User: The target is endoribonuclease YbeY from Alienimonas.

Target sequence: MGGPGDDAGHGPALGDGDELAGETLLAVEVDETVPHADRLAAAAVAALKVGGAVAAQLELAVVHDAEMHALNVRWLKHDYTTDVLSFPLGGAGTPGDPLSGQVIVNPDYAFREAAGHAWPPHELSADLRELMLYVAHGTLHVCGFDDQTDAQLSEMRAAEAAALAACDVAVPPGHGSPGGDGGSGVSEGQRSG

Starting minibinder: MSKYYKQLKKQYGDDFTLGSYLFYLYFVSEKSGSKKIIEAAEKQIKEITKGMTPEEIEELLKQ

This is the structural model for those sequences.
Amino acid sequence: MGGPGDDAGHGPALGDGDELAGETLLAVEVDETVPHADRLAAAAVAALKVGGAVAAQLELAVVHDAEMHALNVRWLKHDYTTDVLSFPLGGAGTPGDPLSGQVIVNPDYAFREAAGHAWPPHELSADLRELMLYVAHGTLHVCGFDDQTDAQLSEMRAAEAAALAACDVAVPPGHGSPGGDGGSGVSEGQRSG
Amino acid sequence: MSKYYKQLKKQYGDDFTLGSYLFYLYFVSEKSGSKKIIEAAEKQIKEITKGMTPEEIEELLKQ
Repeated sequence: MGGPGDDAGHGPALGDGDELAGETLLAVEVDETVPHADRLAAAAVAALKVGGAVAAQLELAVVHDAEMHALNVRWLKHDYTTDVLSFPLGGAGTPGDPLSGQVIVNPDYAFREAAGHAWPPHELSADLRELMLYVAHGTLHVCGFDDQTDAQLSEMRAAEAAALAACDVAVPPGHGSPGGDGGSGVSEGQRSG
Repeated sequence: MSKYYKQLKKQYGDDFTLGSYLFYLYFVSEKSGSKKIIEAAEKQIKEITKGMTPEEIEELLKQ
């Protein structure tokens, strides 16, 4: 059972969105040398669709703890590393005015957090699925989702789950959205128990 | 003005200022590998700095 993966089934779709306005108007750009770039891009595309964007241009960046910490200090004056940063850059999400934004995710953070969550058995690792969740979360912020009120948070979590489900990834019950606030979404259930 | 700045300030707190957003936008316009993202950042820069003198822009970036 050591080699089930279709070797190119997912990669070609990303190239089409970047060059042509023909079939897919949701473009996600990620450095192809990033491990699992195709899966991270798929999570972003799924989140754009769930978020209601018809046309979009999203840059997805992957940075590690030290660089994320530096960005967090530089841009937000937050002296700690975090899981995801997202920056909407414009657009209504229509073909004539595509949604634009940047999402930056931290796989070091995902690796640490995934161990504390009940990710079910899957061919994708728990830390990759945690990182895909960060991508969906940040992308939904670019789409205008928020998580300041209980109702907003409930809608954010449902949208994250729907986006990941479109990638054949089930989000565990009670796993919440990771926050750009640097919080840990994992501890509320585990600590109280 | 920019609803994206207001969205980000609400999301990231009072330490995220218009100067922070402008600094981020200049960084993206120079470092992004995506032409479309650079163009979007340049549009936001133009909207934010419209009618500002170079001195006003420098003061904003110090925040």

Expert: All structures and binding outcomes here are computed predictions, with no experiment behind them.

User: I need a binder at least as good as the starting baseline. Does the I37F variant clear that bar?

Expert: No, it is predicted to fall far short. In binder helix 3, I37 rests against the target's E59, L89 and G101. Phenylalanine lies along Q57, L58 and E59 instead, and binder D15, S32 and S34 lose their hydrogen bonds to the target. The ring may be too bulky to sit where isoleucine does.

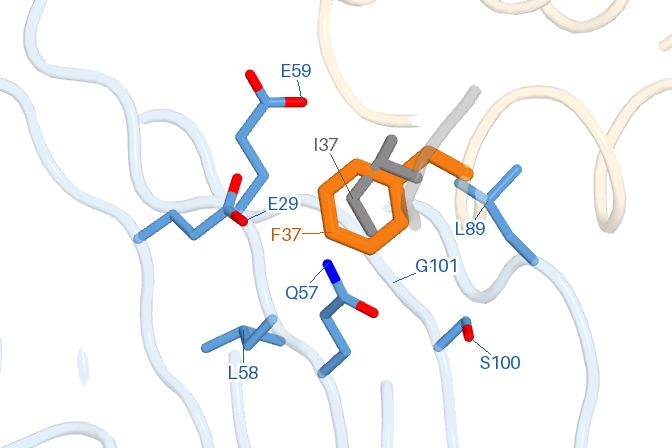
I37F near target Q57, E59 and L89, with the old side chain gray, the new one orange and target residues blue. Only one of the repeated predictions is pictured each time, with dashes for its possible hydrogen bonds; only those that persist from model to model count as bonds in the text.

User: Would a variant with Y12F and D15H bind more weakly than the baseline, or more strongly?

Expert: More weakly, the prediction says. In binder helix 1, Y12 touches target L76 and L85 and hydrogen-bonds to the S86 backbone. Phenylalanine touches L76 and F87 but has no hydroxyl for that bond. In the binder's following loop, H15 contacts target L76 and K77 without D15's backbone bond to K77. Either loss could matter.

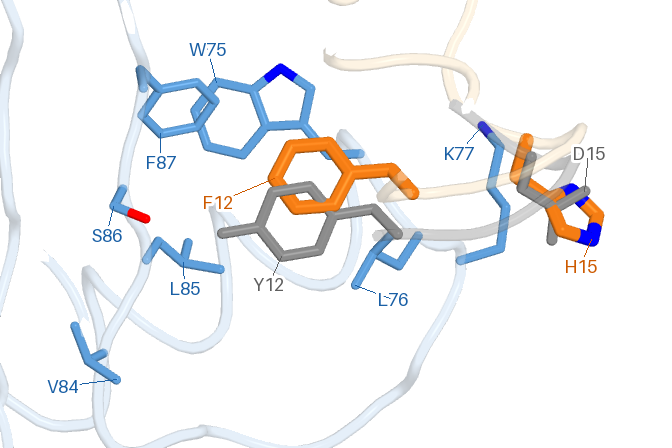
Y12F and D15H beside target L76, K77, S86 and F87.

User: If F27Y and S29I are made, does binding suffer?

Expert: No, predicted binding improves, and this becomes the baseline. Both swaps sit in binder helix 2. Y27 keeps phenylalanine's contact with target W75, adds L71 and hydrogen-bonds to E67, while binder Q11 gains a bond to target S86. Position 29 has no lasting target contact either way. The new hydroxyl is the likelier cause, though neither swap is tested alone.

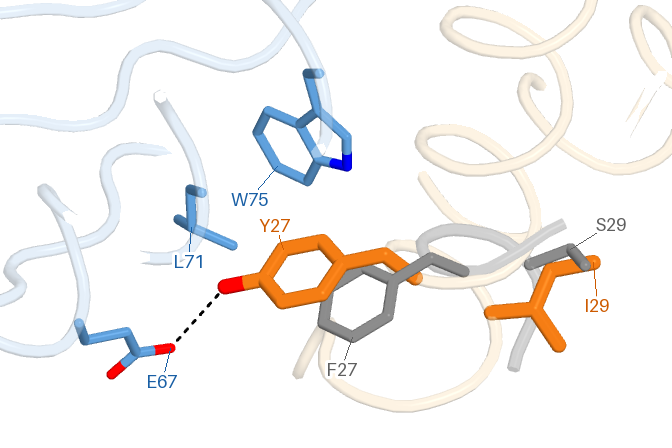
F27Y and S29I with target E67, L71 and W75.

User: Explain what F16L does to binding.

Expert: It severely impairs predicted binding. From a binder loop, F16 reaches target W75, L76 and F87, whereas leucine reaches only L76. Binder D15 also shifts, picking up target L76 and H78. This hydrophobic patch seems to need the breadth of an aromatic ring.

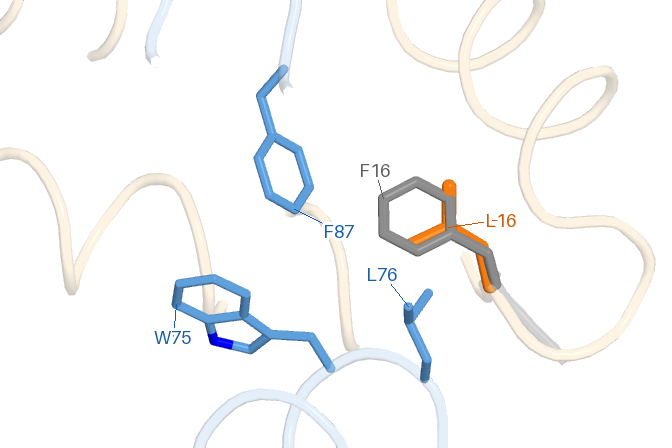
F16L beside target W75, L76 and F87.

User: Do S32E and L61F improve the fit at the interface?

Expert: No, modelled binding gets much worse. The binder loop loses the hydrogen bonds from S32 and the G33 backbone to target E59, which plausibly repels the new glutamate. In binder helix 4, L61 has a backbone bond to target R74, while F61 makes no stable contact. Binder A40 gains contact with target L89, but the two swaps' effects cannot be separated.

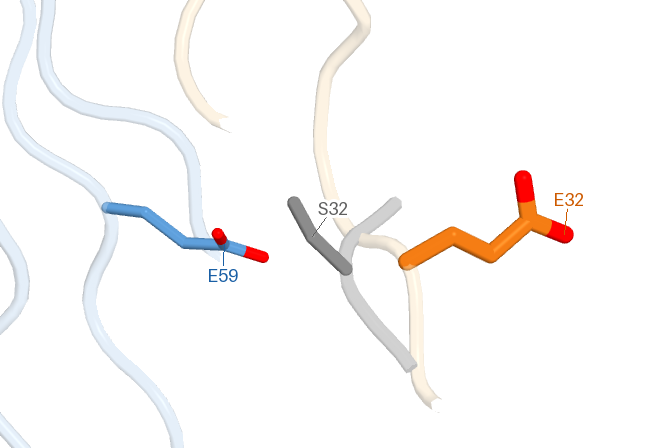
S32E near target E59.

User: I want to at least match the baseline. Does A40P manage that?

Expert: No, it is expected to fall short. In binder helix 3, A40 only grazes target L89 and S100. Proline sits more firmly against both, but binder Y27 loses its bond to target E67. Proline lacks the backbone NH that a helix uses for hydrogen bonding, so it may distort the binder.

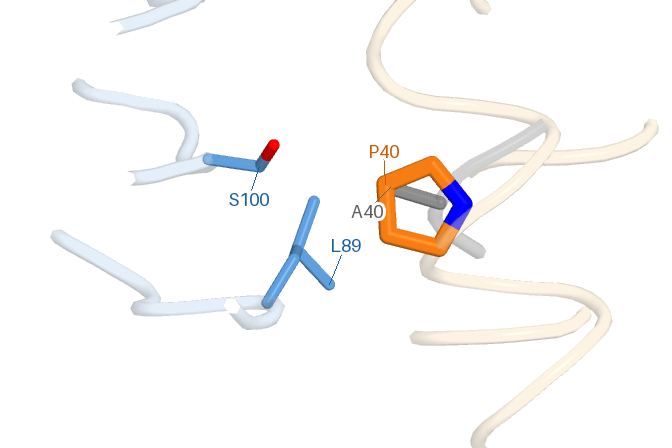
A40P beside target L89 and S100.

User: Would the Y4E variant be a weaker binder than the baseline, or a stronger one?

Expert: Stronger, by prediction, so the swap is carried forward. In binder helix 1, Y4 lies along target P88, L89 and G90 and hydrogen-bonds to the G91 backbone. Glutamate gives up that bond but keeps the other contacts, and binder Q44 now meets target L89. The ring appears dispensable, although the contacts do not fully explain the gain.

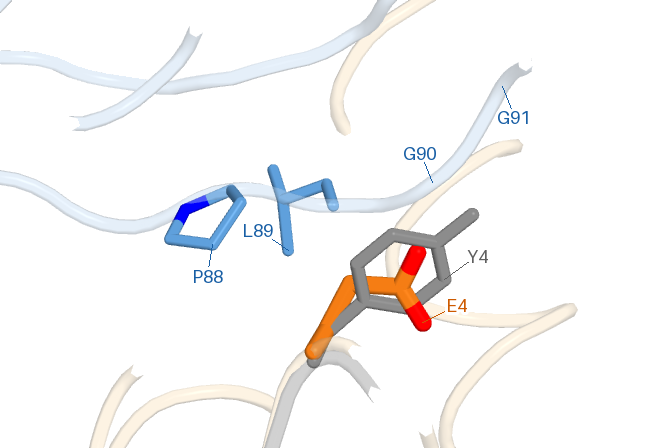
Y4E alongside target P88, L89, G90 and G91.

User: Does binding suffer with I37V?

Expert: No, it is predicted to hold about steady, and the baseline keeps I37. Here isoleucine touches target L89, while valine touches E59. Taken with I37F, this suggests that the position accepts a compact, branched side chain more readily than a large ring.

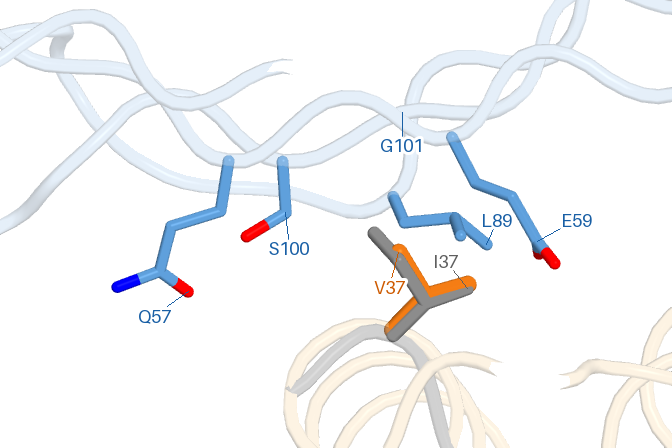
I37V near target Q57, E59 and L89.

User: What does L8A do to binding?

Expert: It enhances predicted binding and joins the baseline. In binder helix 1, L8 presses against target F87 and P88, which alanine only brushes. Meanwhile, binder Q7 gains a hydrogen bond to the backbone of target V142, and binder Y12 gains contact with target F87. Removing bulk may let the helix settle so that its other residues fit better.

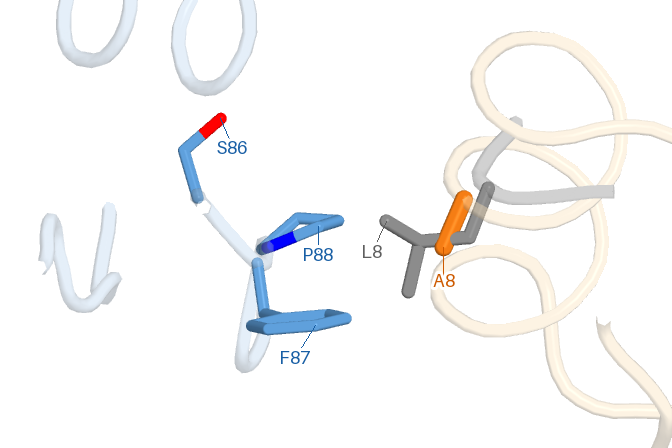
L8A beside target S86, F87 and P88.

User: Do Q11S and Y12M make the interface more complementary?

Expert: No, computed binding worsens. In binder helix 1, S11 still touches target H141 but lacks Q11's backbone bond to target Q148. M12 keeps tyrosine's contacts with target L76, L85 and F87 but loses the bond to S86. Hydrophobic contact alone may not be enough here, though either swap could be responsible.

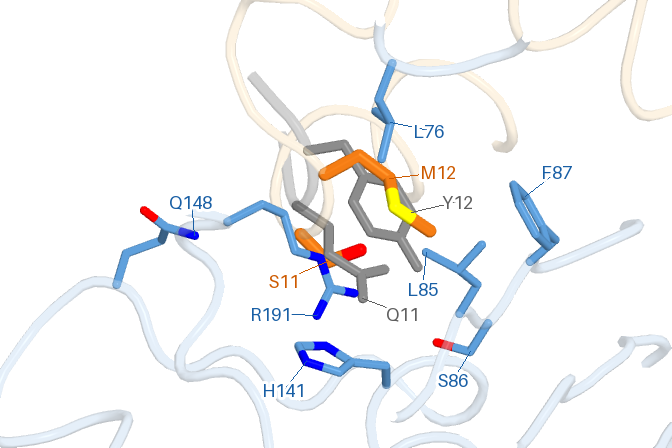
Q11S and Y12M with target L76, S86, H141 and Q148.

User: Is the Y24R variant at least as good as the baseline?

Expert: No, its predicted binding is far poorer. In binder helix 2, Y24 lies against target W75, F87 and Q102 and hydrogen-bonds to Q102. Arginine keeps that bond and both aromatic contacts, but target F87 loses binder Y12 and F16 and meets binder Y21, L25 and V28 instead. A flexible, charged side chain probably disrupts the arrangement of this aromatic cluster.

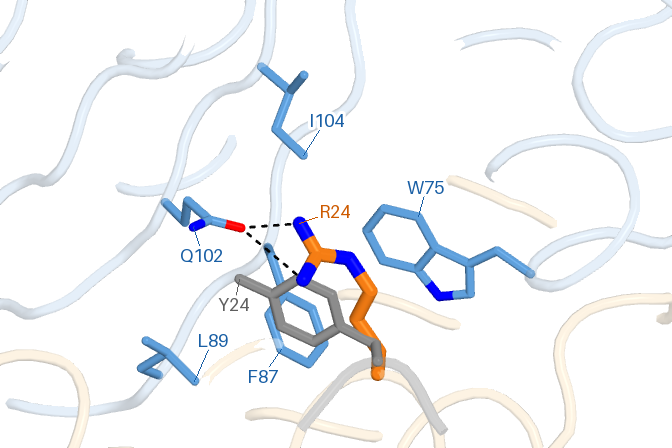
Y24R among target W75, F87 and Q102.

User: Would Y21I with Y24E weaken binding or strengthen it?

Expert: Most likely weaken it greatly, according to the prediction. In the baseline's helix 2, Y21 hydrogen-bonds to the backbone of target P88, and Y24 sits against target W75, F87 and Q102. The variant cannot be placed reliably on the target, so its contacts are unknown. Burying a charge beside those rings could be costly, but that is conjecture.

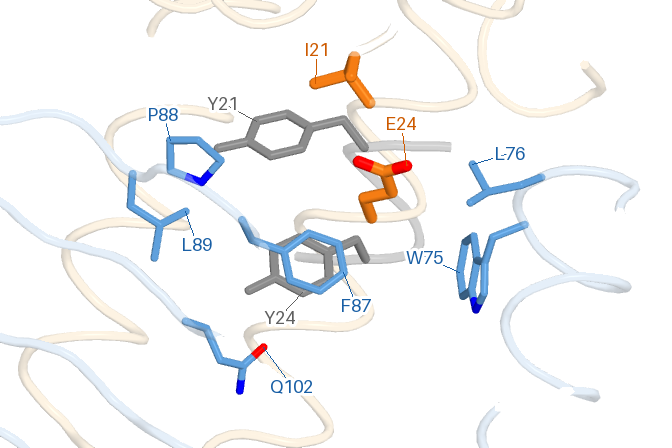
Y21I and Y24E with target W75, F87, P88 and Q102.

User: If Y12I and A40E are made, is binding harmed?

Expert: Yes, predicted binding suffers badly. Binder I12 keeps target L76 and F87 but loses L85 and the S86 bond, while binder E40 only skims target L89. Binder Q7 also loses its bonds to target H141 and V142, although binder Q11 and L61 form new ones. Helix 1 may be shifting, but neither swap can be singled out.

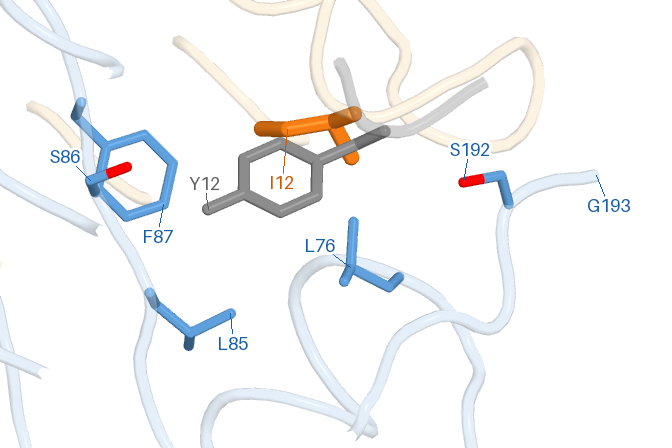
Y12I beside target L76, L85, S86 and F87.

User: Explain how Q63E affects binding.

Expert: It leaves predicted binding about unchanged, so the baseline keeps Q63. At the binder's C-terminus, both glutamine and glutamate scarcely reach target K77, probably too loosely for the added negative charge to help.

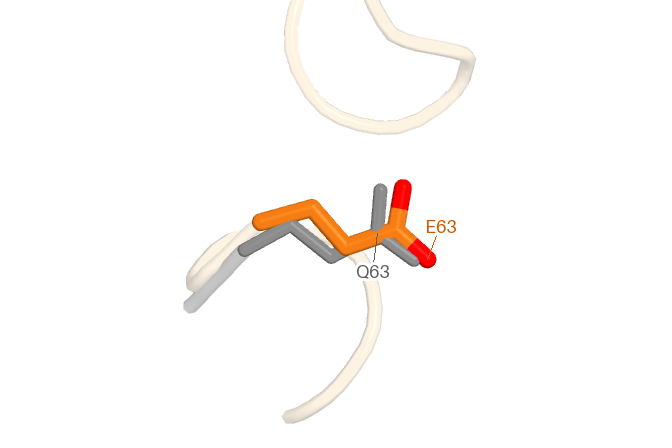
Q63E, with no target residue near enough to draw.

User: Do S20D and Y24W improve complementarity with the target?

Expert: No, modelled binding worsens sharply. In binder helix 2, S20 touches target W75 and hydrogen-bonds to its backbone, which aspartate trades for a salt bridge with K77. Binder W24 keeps tyrosine's contacts and adds target L89. These apparent gains do not explain the drop, which might reflect the lost serine bond or crowding by the larger ring.

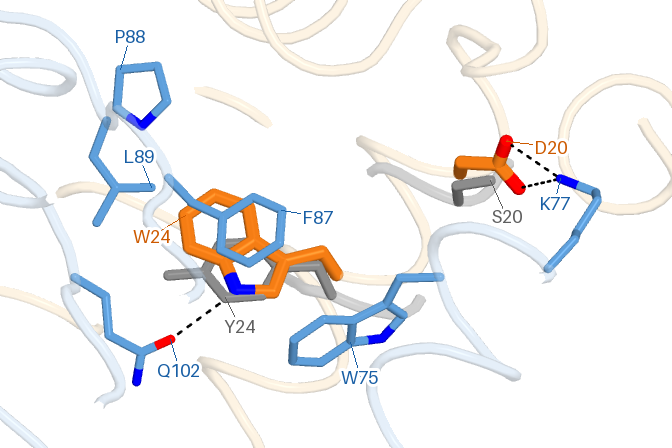
S20D and Y24W near target W75, K77, F87 and Q102.

User: Which design comes out best overall?

Expert: The one carrying Y4E, L8A, F27Y and S29I. It is predicted to bind far better than the start, with a confidently modelled interface.

Final sequence: MSKEYKQAKKQYGDDFTLGSYLFYLYYVIEKSGSKKIIEAAEKQIKEITKGMTPEEIEELLKQ

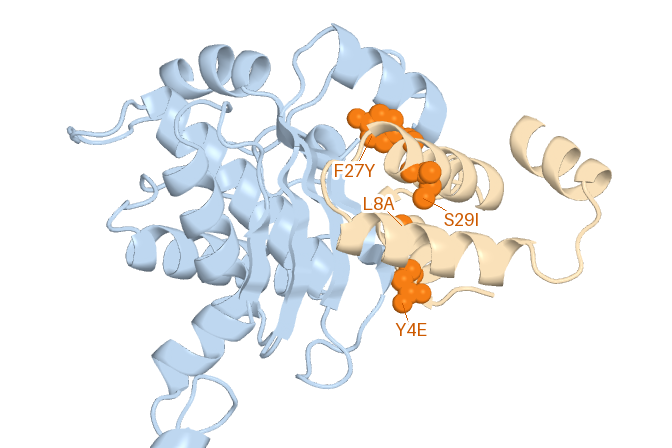
The final complex, with the target pale blue, the binder pale orange and side chains that differ from the start as orange spheres.

User: What does this target want from a binder?

Expert: The predictions favor aromatic side chains at binder positions 12, 16, 24 and 27, covering the target's hydrophobic surface around W75, L76 and F87. Phenylalanine suits 16. Tyrosine suits 12, 24 and 27, where it also hydrogen-bonds to target S86, Q102 and E67, respectively, although the evidence at 12 and 27 comes from paired swaps.

Around that core, they favor a small residue at binder position 8, glutamate over tyrosine at 4, and isoleucine or valine at 37. The best design also keeps polar links from binder Q7 to target H141 and V142, and from binder serines 20, 32 and 34 to target W75, E59 and E29.

In the binder, they argue against leucine at 16, charge at 24, a large ring at 37 and proline at 40. Less directly, they also disfavor removing the hydroxyl at 12 or placing acidic residues at 20 and 32.